Q: The target is a DUF2141 domain-containing protein.

Target sequence: MAFEHLLPLATSIFLAAAAPGTTLDLPISNARNTKGVFHICVTAAERQFPDCSKDPAAIKRTVAATTRSVRIGGIPAGRYAVTLFHDENNNQRLDTMLGIPREGFGFSRNPAVRFGAPKFRQVEFQLVPGNNSQPIHLQYLL

Starting minibinder: MEELIKFLEKRFGDKMNAWKLMLLYDLVERYKEEEGIEGEIPKIEFTDEQMEELAERFEKEYLQ

Structure prediction before any mutation:
């Protein structure tokens, strides 16, 4: 009957409550087909945006292109951008013709894209404790 | 743009993904304005010296 049997009351710390971050829902719309996968990146790093391959802290998800929404929990509060691309042939690349995307892509806040990339400030958003939502509308230039 | 893209893909290899190619279009637009070059960006072509200069700027701005 040591202090450890009293731990059930102290274990009511519910360690989960001591570390809740943000939860981000990413509803996905406008996919032209369900072939292949979506590649998703959540990043706070502006330097090489929209390419987050060099951000070791980026949160990356690959989901079937049948997926209508992705939920990501445990994200520290802060400012983030999301990139998404529809990899229809599952070759792990956003395919291009003359440097123009041939497959679908999207960004948080859904900026209009013609040539070039959106700037981080155009797509960044705040994650606050609790639930956050950022709908991603796929865009196809070709 | 076709020769420039091939030049950069040869030089930088797998670092030239679609995201980087979108950034290349931003660089080319600025370069075109700076140099007073006429033409539509998708069809514009560059001299070997221009391609070398663009490659150095691209690496400095986007690959470091």
């Amino acid at each position: 009957m040591a202090f450890e049997h009293l731990l059930p009351l102290a274990t009511s710390i519910f360690l989960a409550a001591a570390a809740p971050g943000t939860t981000l829902d990413l509803p996905i719309s406008n996919a032209r087909n369900t072939k292949g996968v979506f590649h998703i990146c959540v990043t706070a790093a502006e330097r090489q945006f929209p390419d987050c391959s060099k951000d070791p802290a980026a949160i990356k998800r690959t989901v079937a292109a049948t997926t209508r929404s992705v939920r990501i929990g445990g994200i520290p509060a802060g400012r983030y951008a999301v990139t998404l691309f529809h990899d229809e042939n599952n070759n792990q690349r956003l395919d291009t013709m003359l440097g123009i995307p041939r497959e679908g892509f999207g960004f948080s806040r859904n900026p209009a894209v013609r040539f070039g990339a959106p700037k981080f400030r155009q797509v960044e958003f705040q994650l606050v404790p609790g639930n956050n939502s950022q709908p991603i509308h796929l865009q196809y230039l070709l | 743009m076709e020769e420039l893209i091939k030049f950069l893909e040869k030089r930088f290899g797998d670092k030239m993904n679609a995201w980087k190619l979108m950034l290349l279009y931003d660089l080319v637009e600025r370069y075109k304005e700076e140099e007073g070059i006429e033409g539509e960006i998708p069809k514009i072509e560059f001299t070997d010296e221009q391609m070398e200069e663009l490659a150095e700027r691209f690496e400095k701005e986007y690959l470091q």

A: Every structure and binding effect described here is predicted by computation, not measured.

Q: What happens when binder Tyr25 goes to His and Leu63 to Phe?

A: Tyr25, in helix 2, hydrogen-bonds to the target's Leu98 backbone and lies against Gly99 and Phe115; Leu63, in helix 3, grazes target Gln48. Predicted binding is reduced. His25 only brushes target Phe115 and Gly116, Phe63 adds nothing, and binder Pro42 loses Phe115. The smaller ring probably cannot match tyrosine's reach.

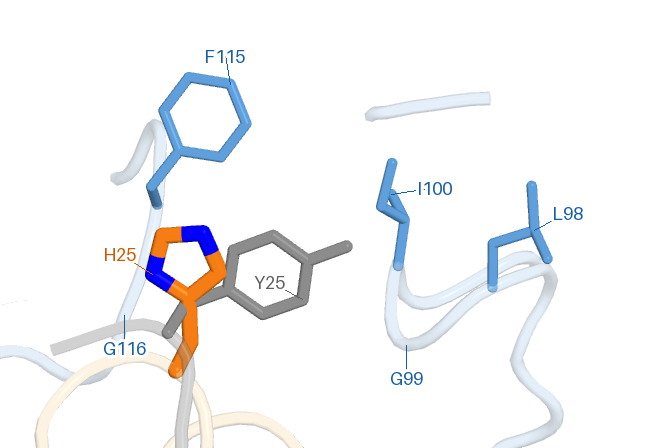
Binder Tyr25 to His near target Leu98 and Phe115, with the old side chain gray, the new one orange and target residues blue. Here and below, any dashes link polar atoms that lie close in one sampled model; only those that persist from model to model count as bonds in the text.

Q: What about Lys20 to Ser with Leu21 to Tyr?

A: In helix 2, Lys20 forms a salt bridge with target Asp51 and a hydrogen bond with Gln48, while Leu21 meets target Thr96 and Gly99. Predicted affinity is far lower. No reliable binding arrangement emerges, so lost charge pairing is only a possible cause.

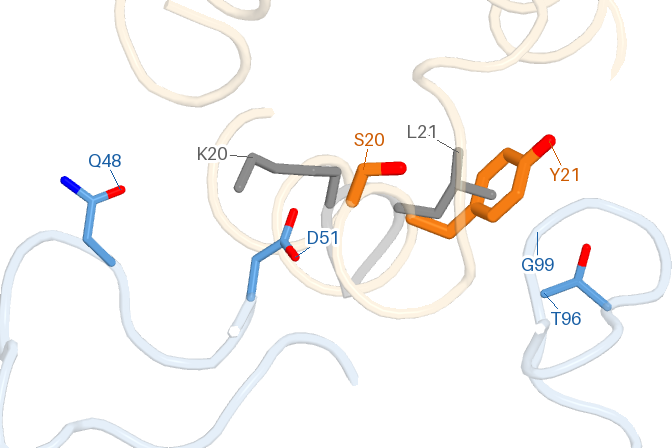
Binder Lys20 to Ser and Leu21 to Tyr, with target Gln48, Asp51, Thr96 and Gly99.

Q: And Trp19 to Tyr with Leu23 to Ile, on that same helix?

A: Trp19 nestles among target Pro50, Asp51, Thr83, Phe85, Leu94, Phe105 and Phe107; Leu23 also touches that proline. Predicted binding falls sharply, and the binder cannot be placed with confidence. A smaller ring may underfill this largely hydrophobic pocket, but either replacement could be responsible.

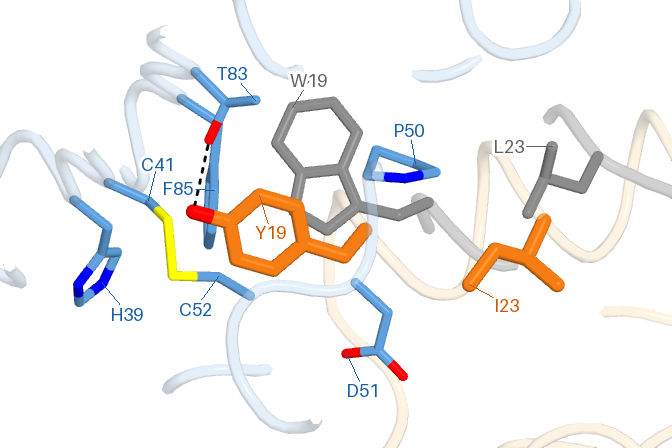
Binder Trp19 to Tyr and Leu23 to Ile, near target Pro50, Thr83 and Phe85.

Q: Suppose Leu23 to Ile comes with Ile5 to Leu instead?

A: Ile5, in helix 1, rests on target Leu98, and Leu23 on target Pro50. This variant has much lower predicted affinity and no dependable placement. Suspicion falls on the shared Ile23, whose branching near the backbone suits helices less well.

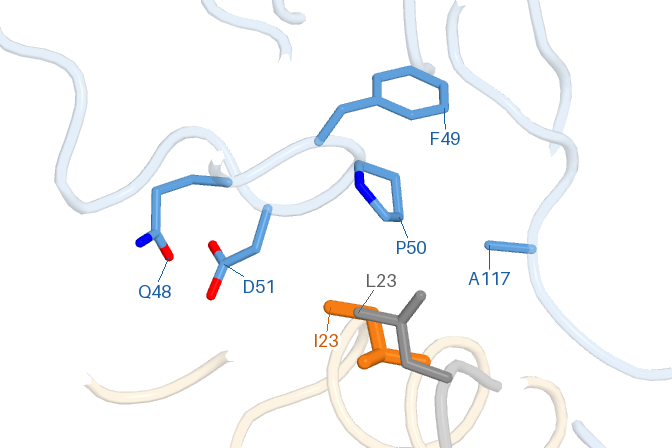
Binder Leu23 to Ile beside target Phe49 and Pro50.

Q: How does Lys20 to Thr with Tyr25 to Leu fare?

A: Lys20 bonds to target Gln48 and Asp51, and Tyr25 to the target's Leu98 backbone. Predicted binding is greatly reduced. The geometry is uncertain, though threonine lacks the charge and leucine the hydroxyl that those interactions use.

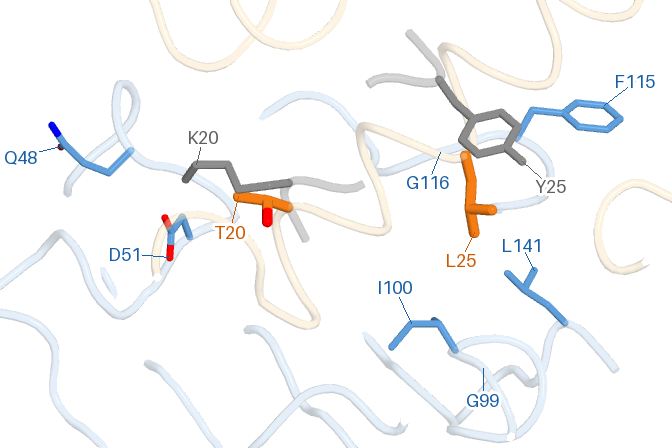
Binder Lys20 to Thr and Tyr25 to Leu, with target Asp51, Gly99 and Phe115.

Q: What of Leu23 to Ile with Asp26 to Val?

A: Leu23 contacts target Pro50; Asp26, also in helix 2, touches target Gly116 and hydrogen-bonds to the Ala117 backbone. Predicted affinity is far lower, with no trustworthy model of the complex. Valine's side chain cannot hydrogen-bond, and both new residues may strain the helix.

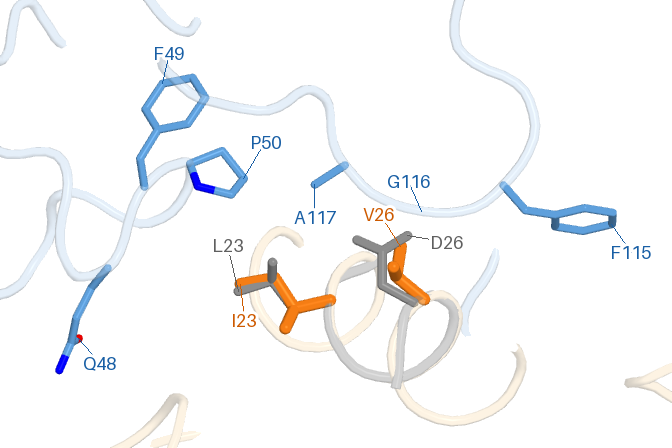
Binder Leu23 to Ile and Asp26 to Val, overlaid on the incumbent's pose near target Pro50 and Ala117.

Q: And Asn17 to Lys with Trp19 to Phe?

A: Asn17, in a binder loop, hydrogen-bonds to target Asp51, and Trp19 fills the pocket beside it. The loss in predicted binding is large. Without a settled arrangement, the cost of the smaller ring cannot be separated from that of replacing asparagine.

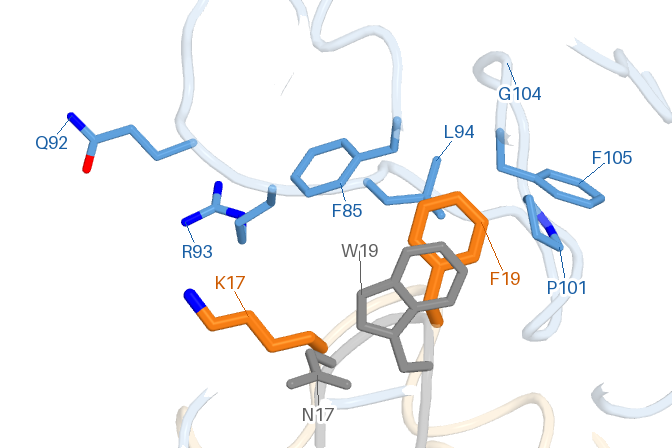
Binder Asn17 to Lys and Trp19 to Phe, overlaid on the incumbent's pose near target Phe85, Leu94 and Phe105.

Q: What if Trp19 to Tyr accompanies Asp26 to Asn?

A: Trp19 reaches the target's pocket phenylalanines, while Asp26 holds target Gly116 and Ala117. Predicted affinity is lower than for the starting design, still the incumbent. Asn26 keeps its contacts, but Tyr19 retains only target Pro50, Asp51 and Thr83. The binder shifts, and its Asn17 loses the bond to Asp51. Poorer pocket filling seems the likely cause.

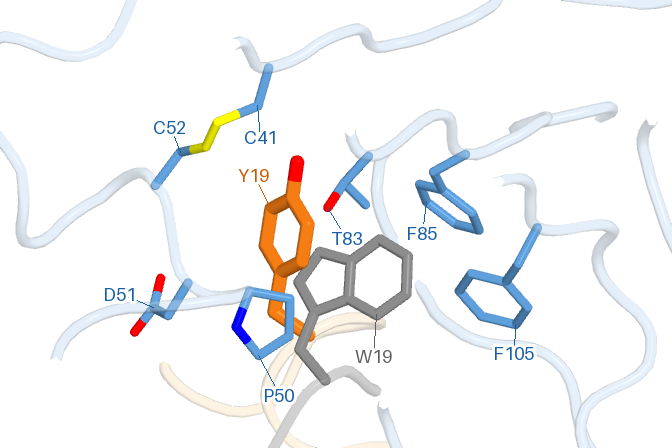
Binder Trp19 to Tyr among target Pro50, Thr83, Phe85 and Phe105.

Q: And Asp26 to Asn alone?

A: Asp26 sits against target Gly116 and bonds to the Ala117 backbone. Predicted binding is improved, and this variant becomes the incumbent. Asn26 makes the same contacts, so they do not explain the gain; perhaps a neutral amide is easier to bury than a charge. The result also points to Tyr19 as the previous variant's liability.

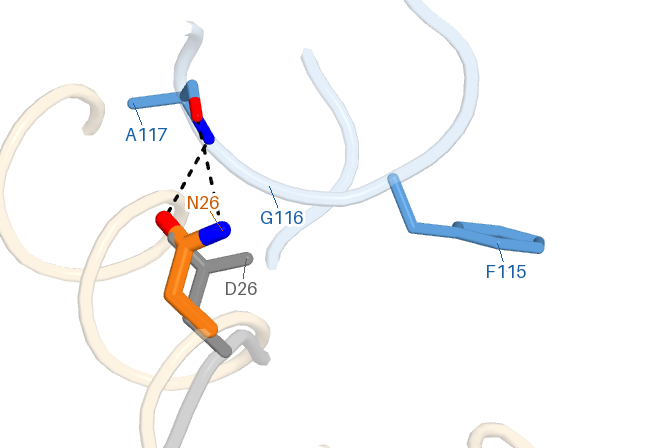
Binder Asp26 to Asn beside target Gly116 and Ala117.

Q: With Asn26 carried forward, what does Pro42 to Tyr do?

A: Pro42, in a binder loop, leans on target Phe115. Predicted affinity is about the same, so the incumbent stays. Tyr42 only skims Phe115, apparently making little use of its larger ring.

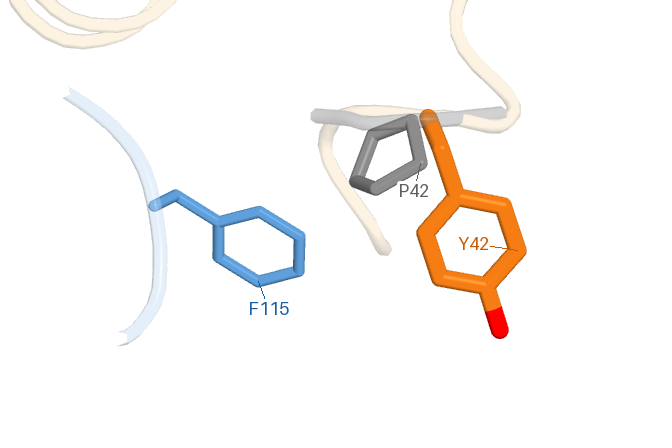
Binder Pro42 to Tyr beside target Phe115.

Q: How about Glu2 to Tyr?

A: Glu2, in helix 1, touches target Leu98. Predicted binding is essentially unchanged, and the replacement is not kept. Tyr2 meets the same leucine and finds no new partner.

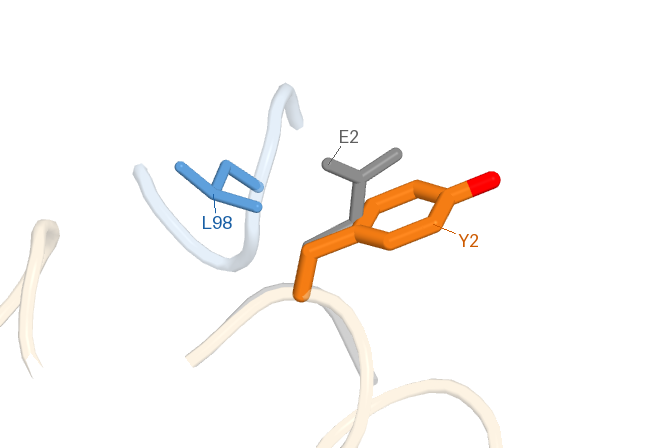
Binder Glu2 to Tyr beside target Leu98.

Q: And Glu2 to Tyr together with Leu21 to Asn?

A: In the incumbent, Glu2 contacts target Leu98, and Leu21 target Gly99. Predicted affinity is higher, and both replacements carry forward. Asn21 hydrogen-bonds to the Gly99 backbone, and Tyr2 covers Leu98 and Gly99. Binder Met22 gains a backbone bond to target Ala117 but leaves Pro101; binder Tyr25 gains target Gly116 but, like binder Ile5, loses Leu98. Since Tyr2 alone is neutral, Asn21 probably drives the gain by satisfying exposed backbone, possibly with Tyr2's help.

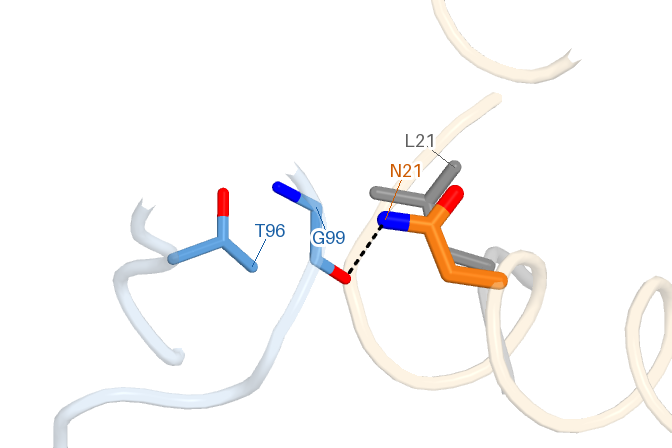
Binder Leu21 to Asn near target Thr96 and Gly99.

Q: What follows from Met22 to Gln with Leu23 to Ile?

A: Met22, in helix 2, lies against target Phe105, Phe107, Gly116 and Ala117; Leu23 spans target Pro50 and Ala117. Predicted binding is severely reduced. Gln22 touches target Pro101 and bonds to the Gly116 backbone but abandons both phenylalanines, while Ile23 loses Ala117. The added hydrogen bond seemingly cannot repay the lost hydrophobic packing.

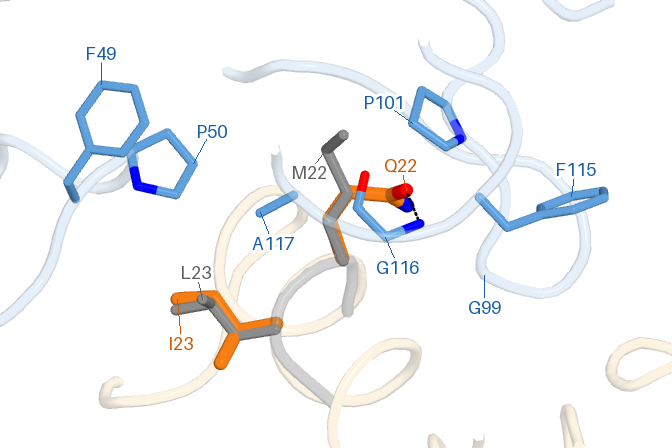
Binder Met22 to Gln and Leu23 to Ile, with target Pro50, Pro101, Gly116 and Ala117.

Q: What about Ala18 to Gln with Pro42 to Met?

A: Ala18, in helix 2, abuts target Leu94, and Pro42 now just grazes target Phe115. Much lower predicted affinity results. Gln18 adds target Arg93, and binder Met42 and Ile41 engage Phe115, but the bonds from binder Asn21 and Met22 to the target backbone disappear. The bulkier Gln18 may nudge the helix out of position, though neither replacement is tested alone.

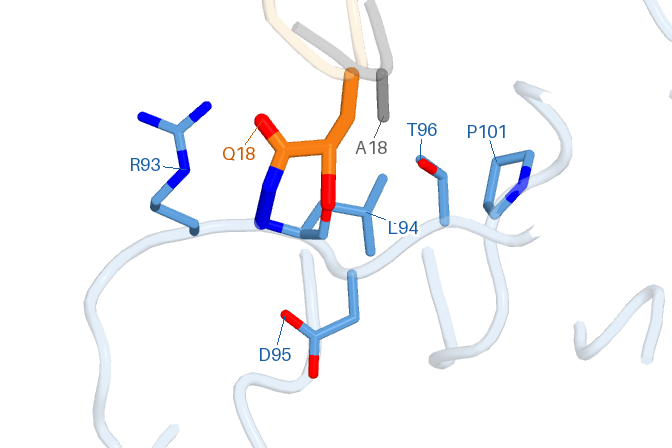
Binder Ala18 to Gln near target Arg93 and Leu94.

Q: And Ile41 to Pro with Pro42 to Tyr?

A: In this binder loop, Ile41 has no consistent target contact and Pro42 hardly reaches target Phe115. Predicted binding is improved, giving a new incumbent. Tyr42 hydrogen-bonds to the target's Gly99 backbone and settles against Gly99, Ile100 and Phe115; binder Met22 regains target Pro101. Pro41 makes no lasting contact but may orient the tyrosine. Tyr2 and Asn21, absent when Tyr42 is tried alone, could also matter.

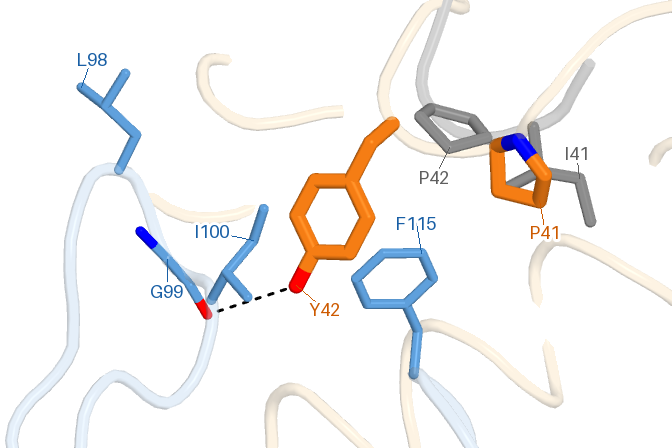
Binder Ile41 to Pro and Pro42 to Tyr, near target Gly99, Ile100 and Phe115.

Q: How does Tyr2 to Ser with Tyr25 to Ile compare?

A: Tyr2 covers target Leu98 and Gly99, and Tyr25 target Phe115 and Gly116. Predicted affinity is lower, so the incumbent stands. Ile25 keeps both partners, but Ser2 has no stable contact and binder Tyr42 loses its hydrogen bond. Either of the replaced rings may help support the packing around this target loop.

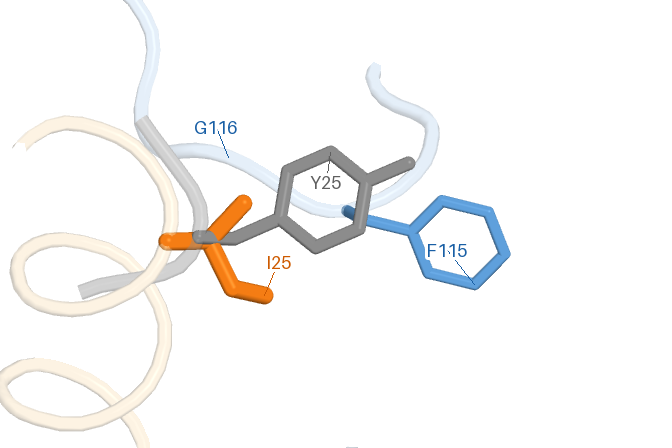
Binder Tyr25 to Ile beside target Phe115 and Gly116.

Q: Which design is best overall?

A: It carries Glu2 to Tyr, Leu21 to Asn, Asp26 to Asn, Ile41 to Pro and Pro42 to Tyr. Its predicted affinity is far higher than the starting design's, and its interface is modelled with confidence.

Final sequence: MYELIKFLEKRFGDKMNAWKNMLLYNLVERYKEEEGIEGEPYKIEFTDEQMEELAERFEKEYLQ

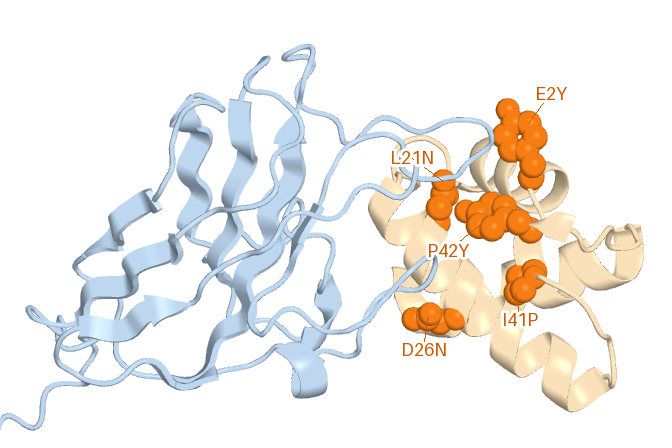
The final complex, with the target pale blue, the binder pale orange and side chains that differ from the start as orange spheres.

Q: What does this target want from a binder?

A: The predictions favor an interface built on binder helix 2. Trp19 supplies a large aromatic ring for the hydrophobic pocket, flanked by small Ala18 and nonpolar Met22 and Leu23. Binder Asn17 and positively charged Lys20 pair with target Asp51. Neutral amides at binder positions 21 and 26 suit the target backbone at Gly99 and Ala117. Binder tyrosines at 2, 25 and 42, the last preceded by proline, cover the target loops around Gly99 and Phe115.

They disfavor a smaller ring at binder position 19. Variants with isoleucine at 23, glutamine at 18 or 22, or without Lys20 or Tyr25 also have lower predicted affinity, although those warnings all rest on paired replacements. Extra contacts appear to be a poor trade when they cost existing hydrophobic packing or backbone hydrogen bonds along helix 2 without comparable ones in return.